# Editing a minibinder against a Hymenobacteraceae phosphoribosylpyrophosphate synthetase

The target, a phosphoribosylpyrophosphate synthetase sequence: MELEEFNDLEEALAFLQSQGYTHTFHCDQNGWKCKETGQVYAPDQVALERCHRFQRWRRAHKVAVLYQVSVQDGTKGVIIDCCSTYGNALAGEYLLQMKLRQIKSEASGPLRP

The starting minibinder, 75 residues long: GLLKKFFEFSIEVEQEKDEDGEPFYWVYLVVRRKGRPPQMRFPHYAKDKAEVEAQRARYERNGKRIVRELDAEAN

Folding the sequences together gives this model.
Amino acid sequence: MELEEFNDLEEALAFLQSQGYTHTFHCDQNGWKCKETGQVYAPDQVALERCHRFQRWRRAHKVAVLYQVSVQDGTKGVIIDCCSTYGNALAGEYLLQMKLRQIKSEASGPLRP
Amino acid sequence: GLLKKFFEFSIEVEQEKDEDGEPFYWVYLVVRRKGRPPQMRFPHYAKDKAEVEAQRARYERNGKRIVRELDAEAN
């Protein structure tokens, strides 16, 4: 099931949680911090698998972007960017430094000679 | 030997309106294998046209890096 098939961020999150994506990563001064464990990962240690934008239901917040991510130690989870203008030039840079695992997987799928 | 070029990127912008009718923007970094449909579209929110242009500049740099990395891995 693709993330874009969900109209609702909460439905997408519930699905990902059921698939083992049970951790949440937040922007920290030194990289992505796992909320549940406190471990901090350098931005390029986090692999991006998928991302999708959602409209949020709250009027004060317009949108969010959900990032489905994993790290080599087997931890899987999400990053939710609430698109706040004040908070996250640093998070913006970290997001662009992540490994693009999903693209590599799709690019290798129809291999030929 | 020389590395072959398999991938390309482009930058797309969409304007939308929120529930109050105010405009906002999505800036996408689109990555694809040449001649194929997009394989990844990275969305980035922008509140106004100034932020759109700043994000275009960031995505121009990141797209070049990402394509370079993907081409290297495909060789």
């Amino acid at each position: 099931m693709e993330l874009e098939e969900f109209n609702d961020l909460e439905e997408a999150l519930a699905f990902l949680q059921s698939q083992g994506y049970t951790h949440t990563f937040h922007c920290d001064q030194n990289g992505w911090k796992c909320k549940e464990t406190g471990q901090v990962y350098a931005p390029d240690q986090v692999a991006l698998e998928r991302c999708h934008r959602f409209q949020r239901w709250r009027r004060a917040h317009k949108v969010a972007v959900l990032y489905q991510v994993s790290v080599q130690d087997g931890t899987k989870g999400v990053i939710i960017d609430c698109c706040s203008t004040y908070g996250n030039a640093l998070a913006g840079e970290y997001l662009l430094q992540m490994k693009l695992r999903q693209i590599k997987s799709e690019a290798s799928g129809p291999l030929r000679p | 030997g020389l590395l072959k070029k398999f991938f390309e990127f482009s930058i797309e912008v969409e304007q939308e309106k929120d529930e109050d009718g105010e405009p906002f923007y999505w800036v996408y970094l689109v990555v694809r294998r040449k001649g194929r449909p997009p394989q990844m579209r990275f969305p980035h929110y922008a509140k106004d046209k100034a932020e759109v242009e700043a994000q275009r500049a960031r995505y121009e740099r990141n797209g070049k890096r990402i394509v370079r990395e993907l081409d290297a891995e495909a060789n």

The binder meets the site with three strands and a helix. On one side, binder Glu14, Glu16 and Tyr28 engage target Arg53, while aromatic side chains cover target Val63 and Val65. On the other, the binder's third strand and helix lie against target Leu48, Leu96, Leu100 and Ile103. All structures and binding effects here are computed, not measured.

Each step edits one binder residue and is compared with the best design so far.

## Step 1: p.Glu19Met

The p.Glu19Met variant is predicted to bind more avidly than the starting design. Binder Glu19, in a loop, only grazes target Arg56 and Arg59, whereas methionine rests against target Trp57. A flexible nonpolar chain on an indole ring may help in this setting, though other contacts change too, including a new salt bridge from binder Arg36 to target Glu106. The edit is kept.

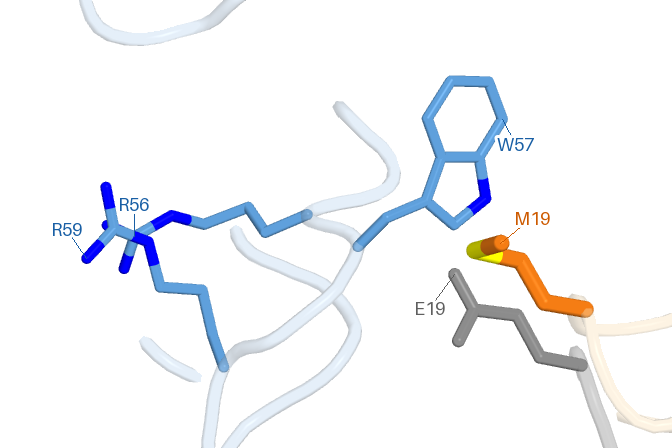
The p.Glu19Met edit beside target Arg56, Trp57 and Arg59, with the old side chain gray, the new one orange and target residues blue. These views use one predicted model apiece and draw its polar contacts as dashes; the text goes by what most predictions agree on, which may be fewer bonds.

## Step 2: p.Arg33Trp

For p.Arg33Trp, the predicted outcome is a loss of affinity. The second-strand arginine skims target Ile103 and Lys104. Tryptophan reaches target Ala107, but binder Arg36 loses its salt bridge to target Glu106, and contact with a small alanine may be poor compensation. Arg33 stays.

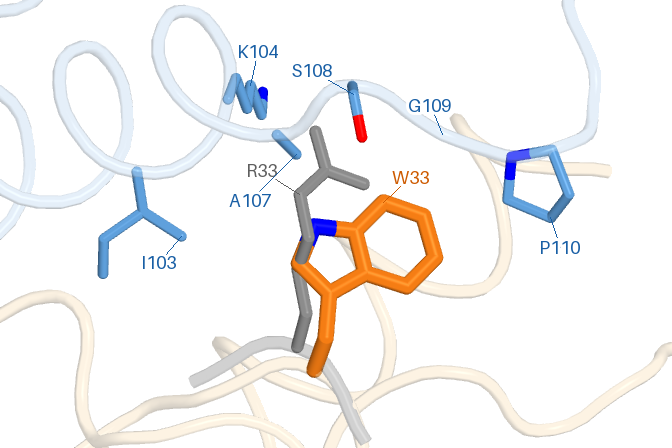
The p.Arg33Trp edit near target Ile103, Lys104 and Ala107.

## Step 3: p.Lys17Asn

With p.Lys17Asn, modelled binding weakens sharply. This first-strand lysine hardly meets target Gln55, and asparagine has no lasting target contact, so the contacts do not explain the drop. Asparagine's low preference for strands could contribute. The edit is dropped.

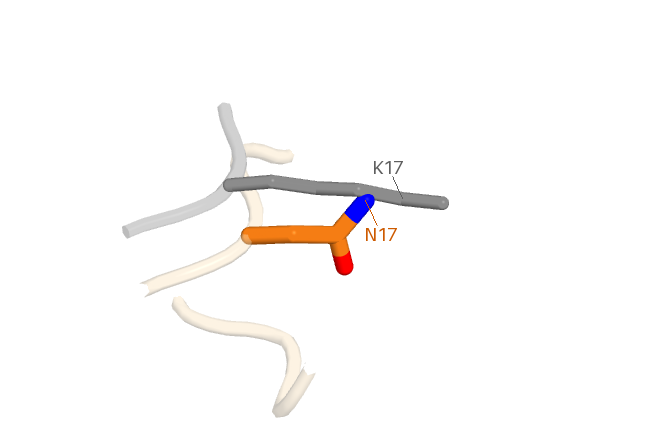
The p.Lys17Asn edit, with no target residue close enough to draw.

## Step 4: p.Phe24Tyr

The p.Phe24Tyr variant is expected to bind less avidly than the best design so far. On the second strand, phenylalanine lies against target Gln55 and Val63. Tyrosine keeps the valine contact and hydrogen-bonds to the glutamine, while binder Pro43 loses contact with target Arg53. The new bond may not repay the cost of taking a hydroxyl out of water. Phe24 remains.

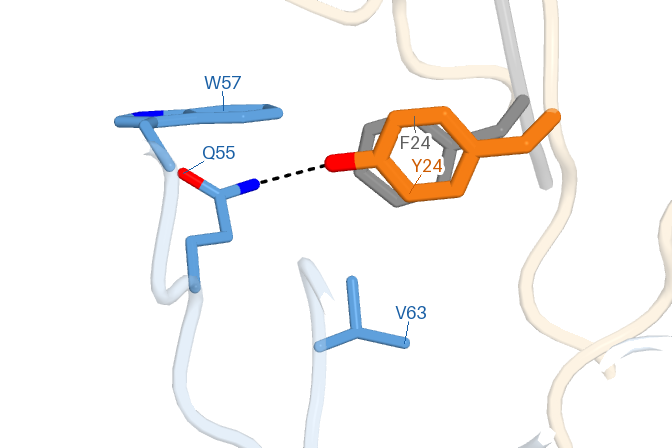
The p.Phe24Tyr edit with target Gln55, Trp57 and Val63.

## Step 5: p.Glu16Lys

For p.Glu16Lys, the prediction is a large loss of affinity. The first-strand glutamate forms a salt bridge with target Arg53 and a hydrogen bond with target Gln55. With lysine, the binder cannot be placed reliably on the target. Putting a positive charge beside the arginine plausibly turns attraction into repulsion. Glu16 is retained.

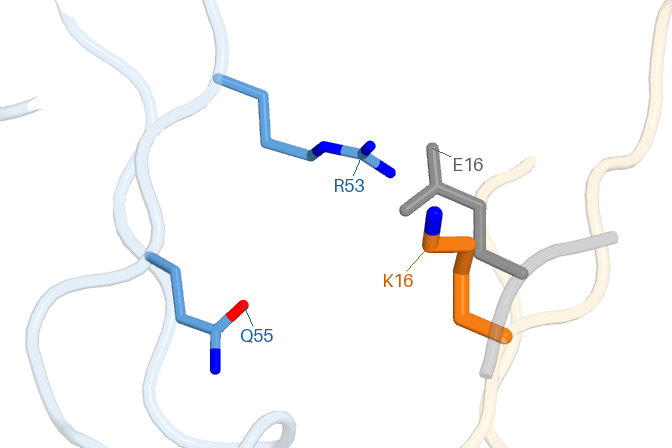
The p.Glu16Lys edit beside target Arg53 and Gln55.

## Step 6: p.Arg65Ile

With p.Arg65Ile, predicted binding falls steeply. From the binder's helix, arginine hydrogen-bonds to the backbone of target Leu96. Isoleucine's short side chain cannot donate that bond, which may explain the loss, although the variant yields no dependable bound arrangement to inspect. Arg65 stays.

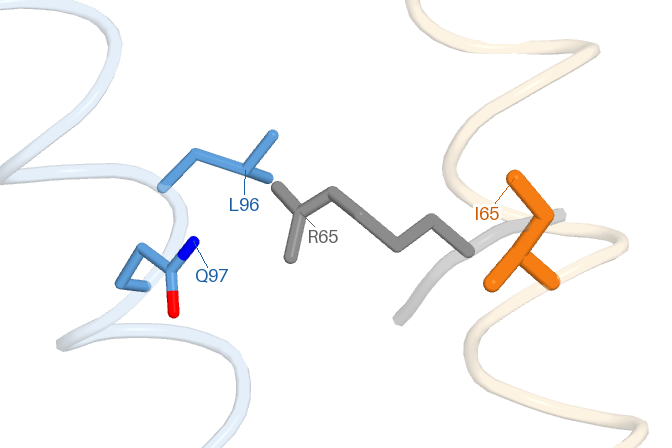
The p.Arg65Ile edit near target Leu96 and Gln97.

## Step 7: p.Phe42Met

The p.Phe42Met variant is predicted to bind far more avidly than the best design so far. The third-strand phenylalanine sits against target Leu48, Leu96 and Leu100, while methionine contacts target Tyr67. Binder Met40 also moves from target Leu48 to Leu100, and binder Arg58 gains contact with target Gly92.

A flexible chain may fit this hydrophobic patch more comfortably than a rigid ring, letting its neighbours settle. The edit is carried forward with Met19.

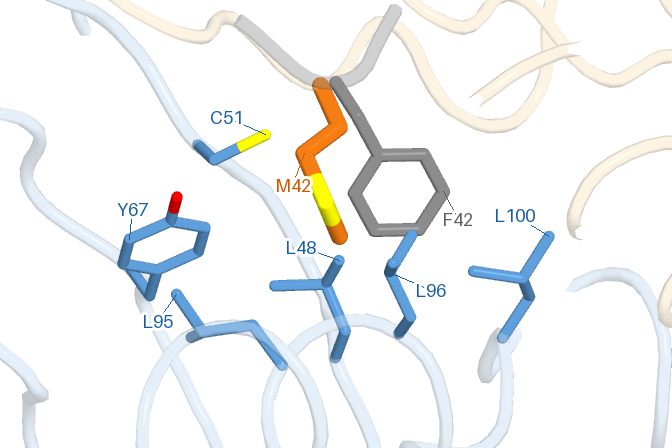
The p.Phe42Met edit among target Leu48, Cys51, Tyr67, Leu95, Leu96 and Leu100.

## Step 8: p.Met40Gln

For p.Met40Gln, the computed outcome is a large loss of affinity. Glutamine preserves this third-strand position's contact with target Leu100, touches target Leu48, and hydrogen-bonds to the backbone of target Leu48 and Glu49. Meanwhile, binder Arg58 stops resting on target Gly92. Despite the added bonds, a polar amide probably suits these leucines less well than methionine does. The edit is discarded.

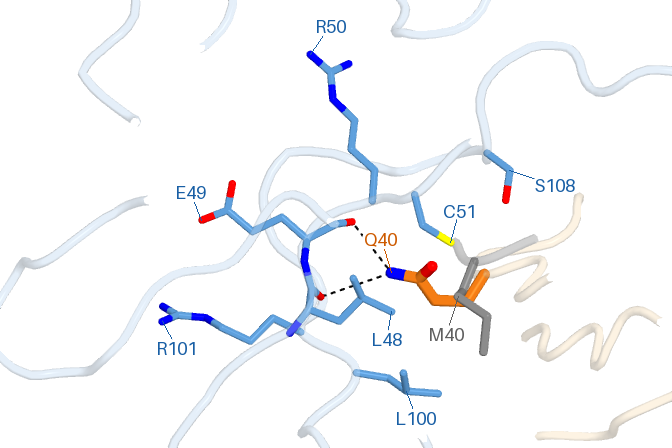
The p.Met40Gln edit with target Leu48, Glu49 and Leu100.

## Step 9: p.Tyr59His

With p.Tyr59His, binding is expected to weaken greatly. Both rings contact target Leu96 from the helix, but with histidine the binder shifts. It gains some contacts elsewhere, yet loses the hydrogen bonds from its Glu16 and Arg58 to target Gln55 and Gly92, respectively, and its Phe24 leaves target Val63. The larger, less polar tyrosine ring may help set the register of the whole interface. Tyr59 remains.

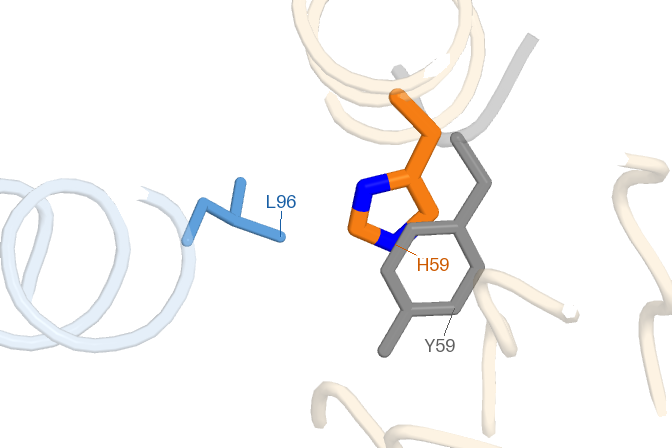
The p.Tyr59His edit next to target Leu96.

## Step 10: p.Asp18Trp

The p.Asp18Trp variant is predicted to bind about as well as the best design so far. The first-strand aspartate touches target Trp57, whereas tryptophan spreads over target Gln55, His61, Lys62 and Val63. However, binder Met19 leaves target Trp57, and binder Arg58 loses its salt bridge to target Glu93. Gains and losses appear to cancel, and Asp18 stays.

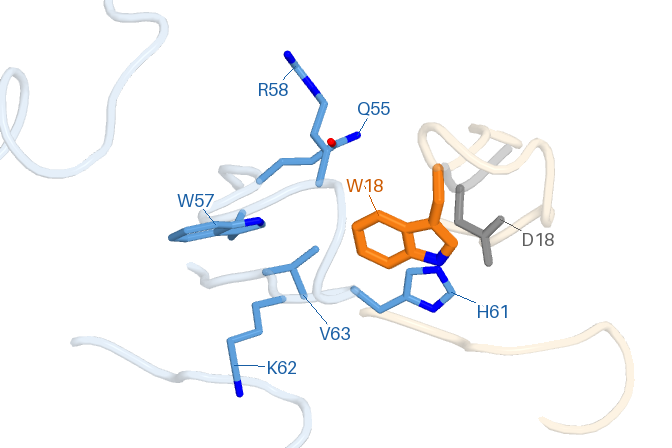
The p.Asp18Trp edit among target Gln55, Trp57, His61, Lys62 and Val63.

## Step 11: p.Ile66Met

For p.Ile66Met, the predicted outcome is reduced affinity. Isoleucine on the helix only brushes target Leu96, while methionine lies against both target Leu96 and Leu100. Two contacts from step 7 disappear, those of binder Met42 with target Tyr67 and binder Arg58 with target Gly92. The longer chain may disturb an already occupied patch. The edit is dropped.

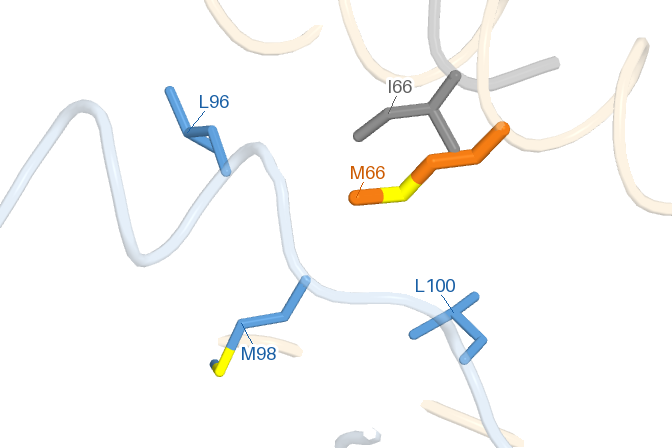
The p.Ile66Met edit near target Leu96, Met98 and Leu100.

## Step 12: p.Pro38Arg

With p.Pro38Arg, modelled binding improves. The loop proline has no persistent target contact. Arginine lies along target Gln102 and Ile103 and hydrogen-bonds to the backbone of that glutamine. Nearby, binder Val31 gains target Ile103, and binder Met40 and Met42 move from target Leu100 and Tyr67 onto Leu48.

Arginine's long stem and hydrogen-bonding tip seem to put an idle position to use, though the repacking may also contribute. The edit joins Met19 and Met42.

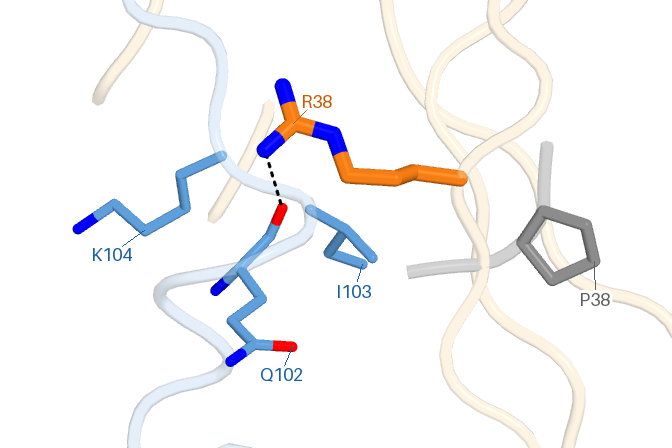
The p.Pro38Arg edit beside target Gln102, Ile103 and Lys104.

## Step 13: p.Arg36Ala

The p.Arg36Ala variant is expected to bind about as well as the best design so far. By now this loop arginine only grazes target Ser105, and alanine similarly skims target Ala107. With the earlier salt bridge already absent, there is apparently little to lose. The edit is not adopted.

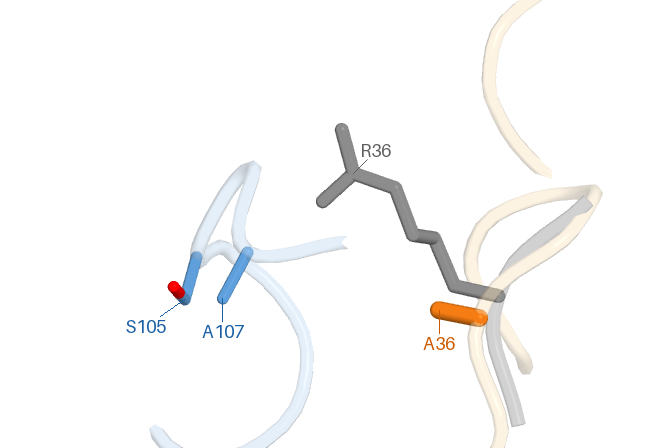
The p.Arg36Ala edit near target Ser105 and Ala107.

## Step 14: p.Pro43Ala

For p.Pro43Ala, the prediction is a large drop in affinity. The third-strand proline nestles against target Arg53 and Val65. Alanine gives up both contacts and makes a backbone hydrogen bond to target Tyr67. Proline's ring probably supplies both a close fit and a useful backbone constraint, which that bond cannot replace. Pro43 is retained.

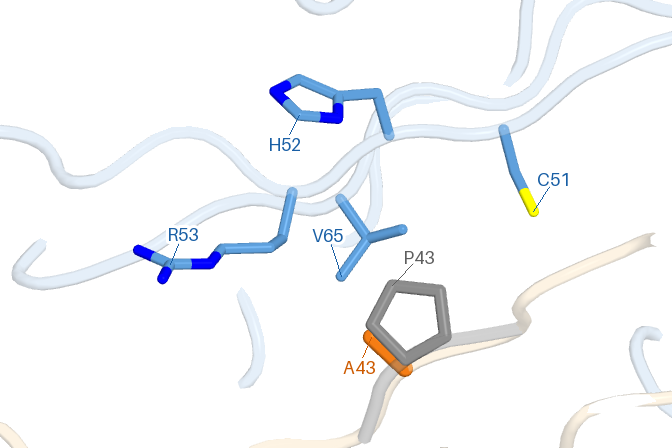
The p.Pro43Ala edit with target Cys51, His52, Arg53 and Val65.

## Step 15: p.Phe7Tyr

With p.Phe7Tyr, predicted binding holds steady. On the first strand, phenylalanine contacts target Ile103 and Lys104, while tyrosine keeps only the isoleucine. Gains elsewhere, including a hydrogen bond from binder Arg38 to target Gln102, may offset the difference. Phe7 stays.

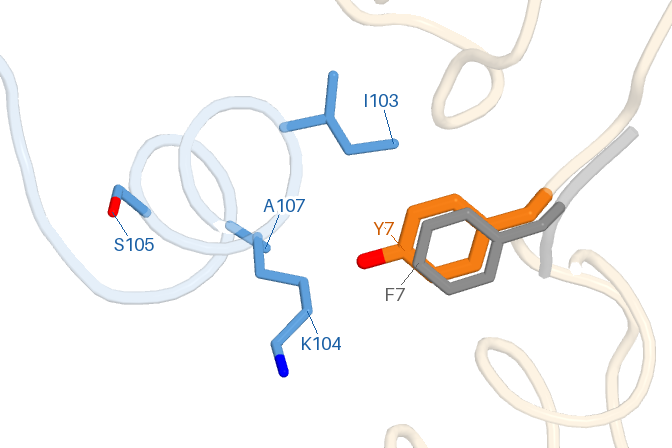
The p.Phe7Tyr edit beside target Ile103 and Lys104.

## Step 16: p.Met19Glu

The p.Met19Glu variant is predicted to bind about as well as the best design so far. Restoring the original loop glutamate leaves only a glancing contact with target Trp57, where methionine sits closely. The advantage seen in step 1 therefore seems to depend on the rest of the design, and the contacts do not show why. Met19 remains.

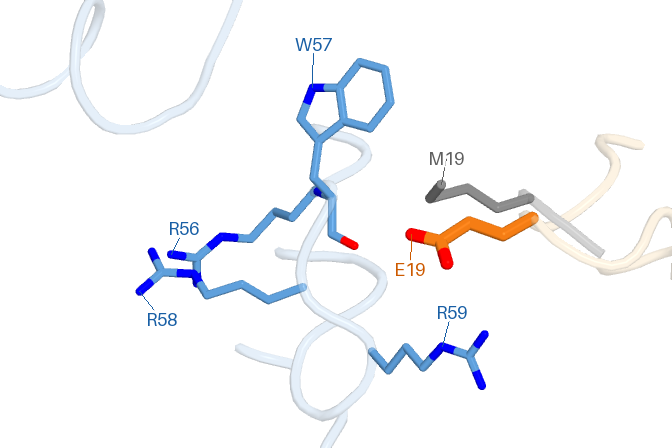
The p.Met19Glu edit near target Arg56, Trp57, Arg58 and Arg59.

## The resulting design: p.Glu19Met, p.Pro38Arg and p.Phe42Met

The best design overall comes from step 12: GLLKKFFEFSIEVEQEKDMDGEPFYWVYLVVRRKGRPRQMRMPHYAKDKAEVEAQRARYERNGKRIVRELDAEAN

It is predicted to bind far better than the starting design, and its interface is modelled with confidence.

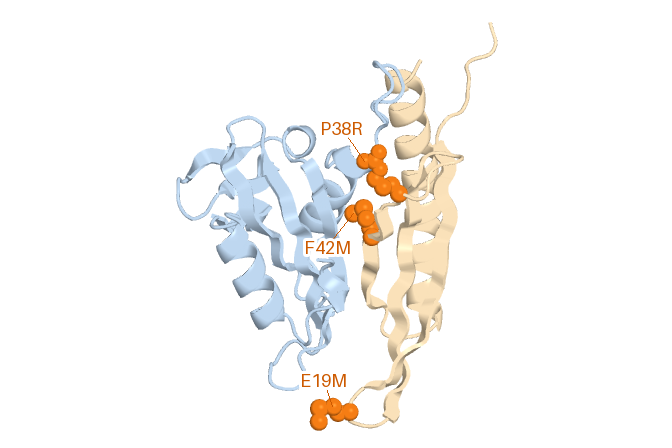
The final complex, with the target pale blue, the binder pale orange and the side chains that differ from the start as orange spheres.

## What this target wants from a binder

Around target Arg53, the predictions favor acidic partners and close packing. Binder Glu14 and Glu16 form salt bridges with it, and Tyr28 adds a hydrogen bond, though of these only Glu16 is tested. Binder Phe24, Trp26, Pro43 and Tyr45 cover the adjoining valines, with phenylalanine preferred over tyrosine at 24 and proline strongly preferred over alanine at 43.

At the patch around target Leu48 and Leu96, they favor flexible nonpolar methionines at binder positions 40 and 42, supported by Tyr59. Binder Arg38 and Arg65 provide long side chains that hydrogen-bond to the target backbone. Binder positions 7, 18, 19 and 36 tolerate the alternatives tried, and Met19 appears dispensable in the final design.

The predictions argue against a positive charge at binder position 16, asparagine at 17, tryptophan at 33, a polar amide at 40, histidine at 59, isoleucine at 65 and methionine at 66. Several of these variants add contacts and still lose predicted affinity, so weigh each new contact against what it displaces.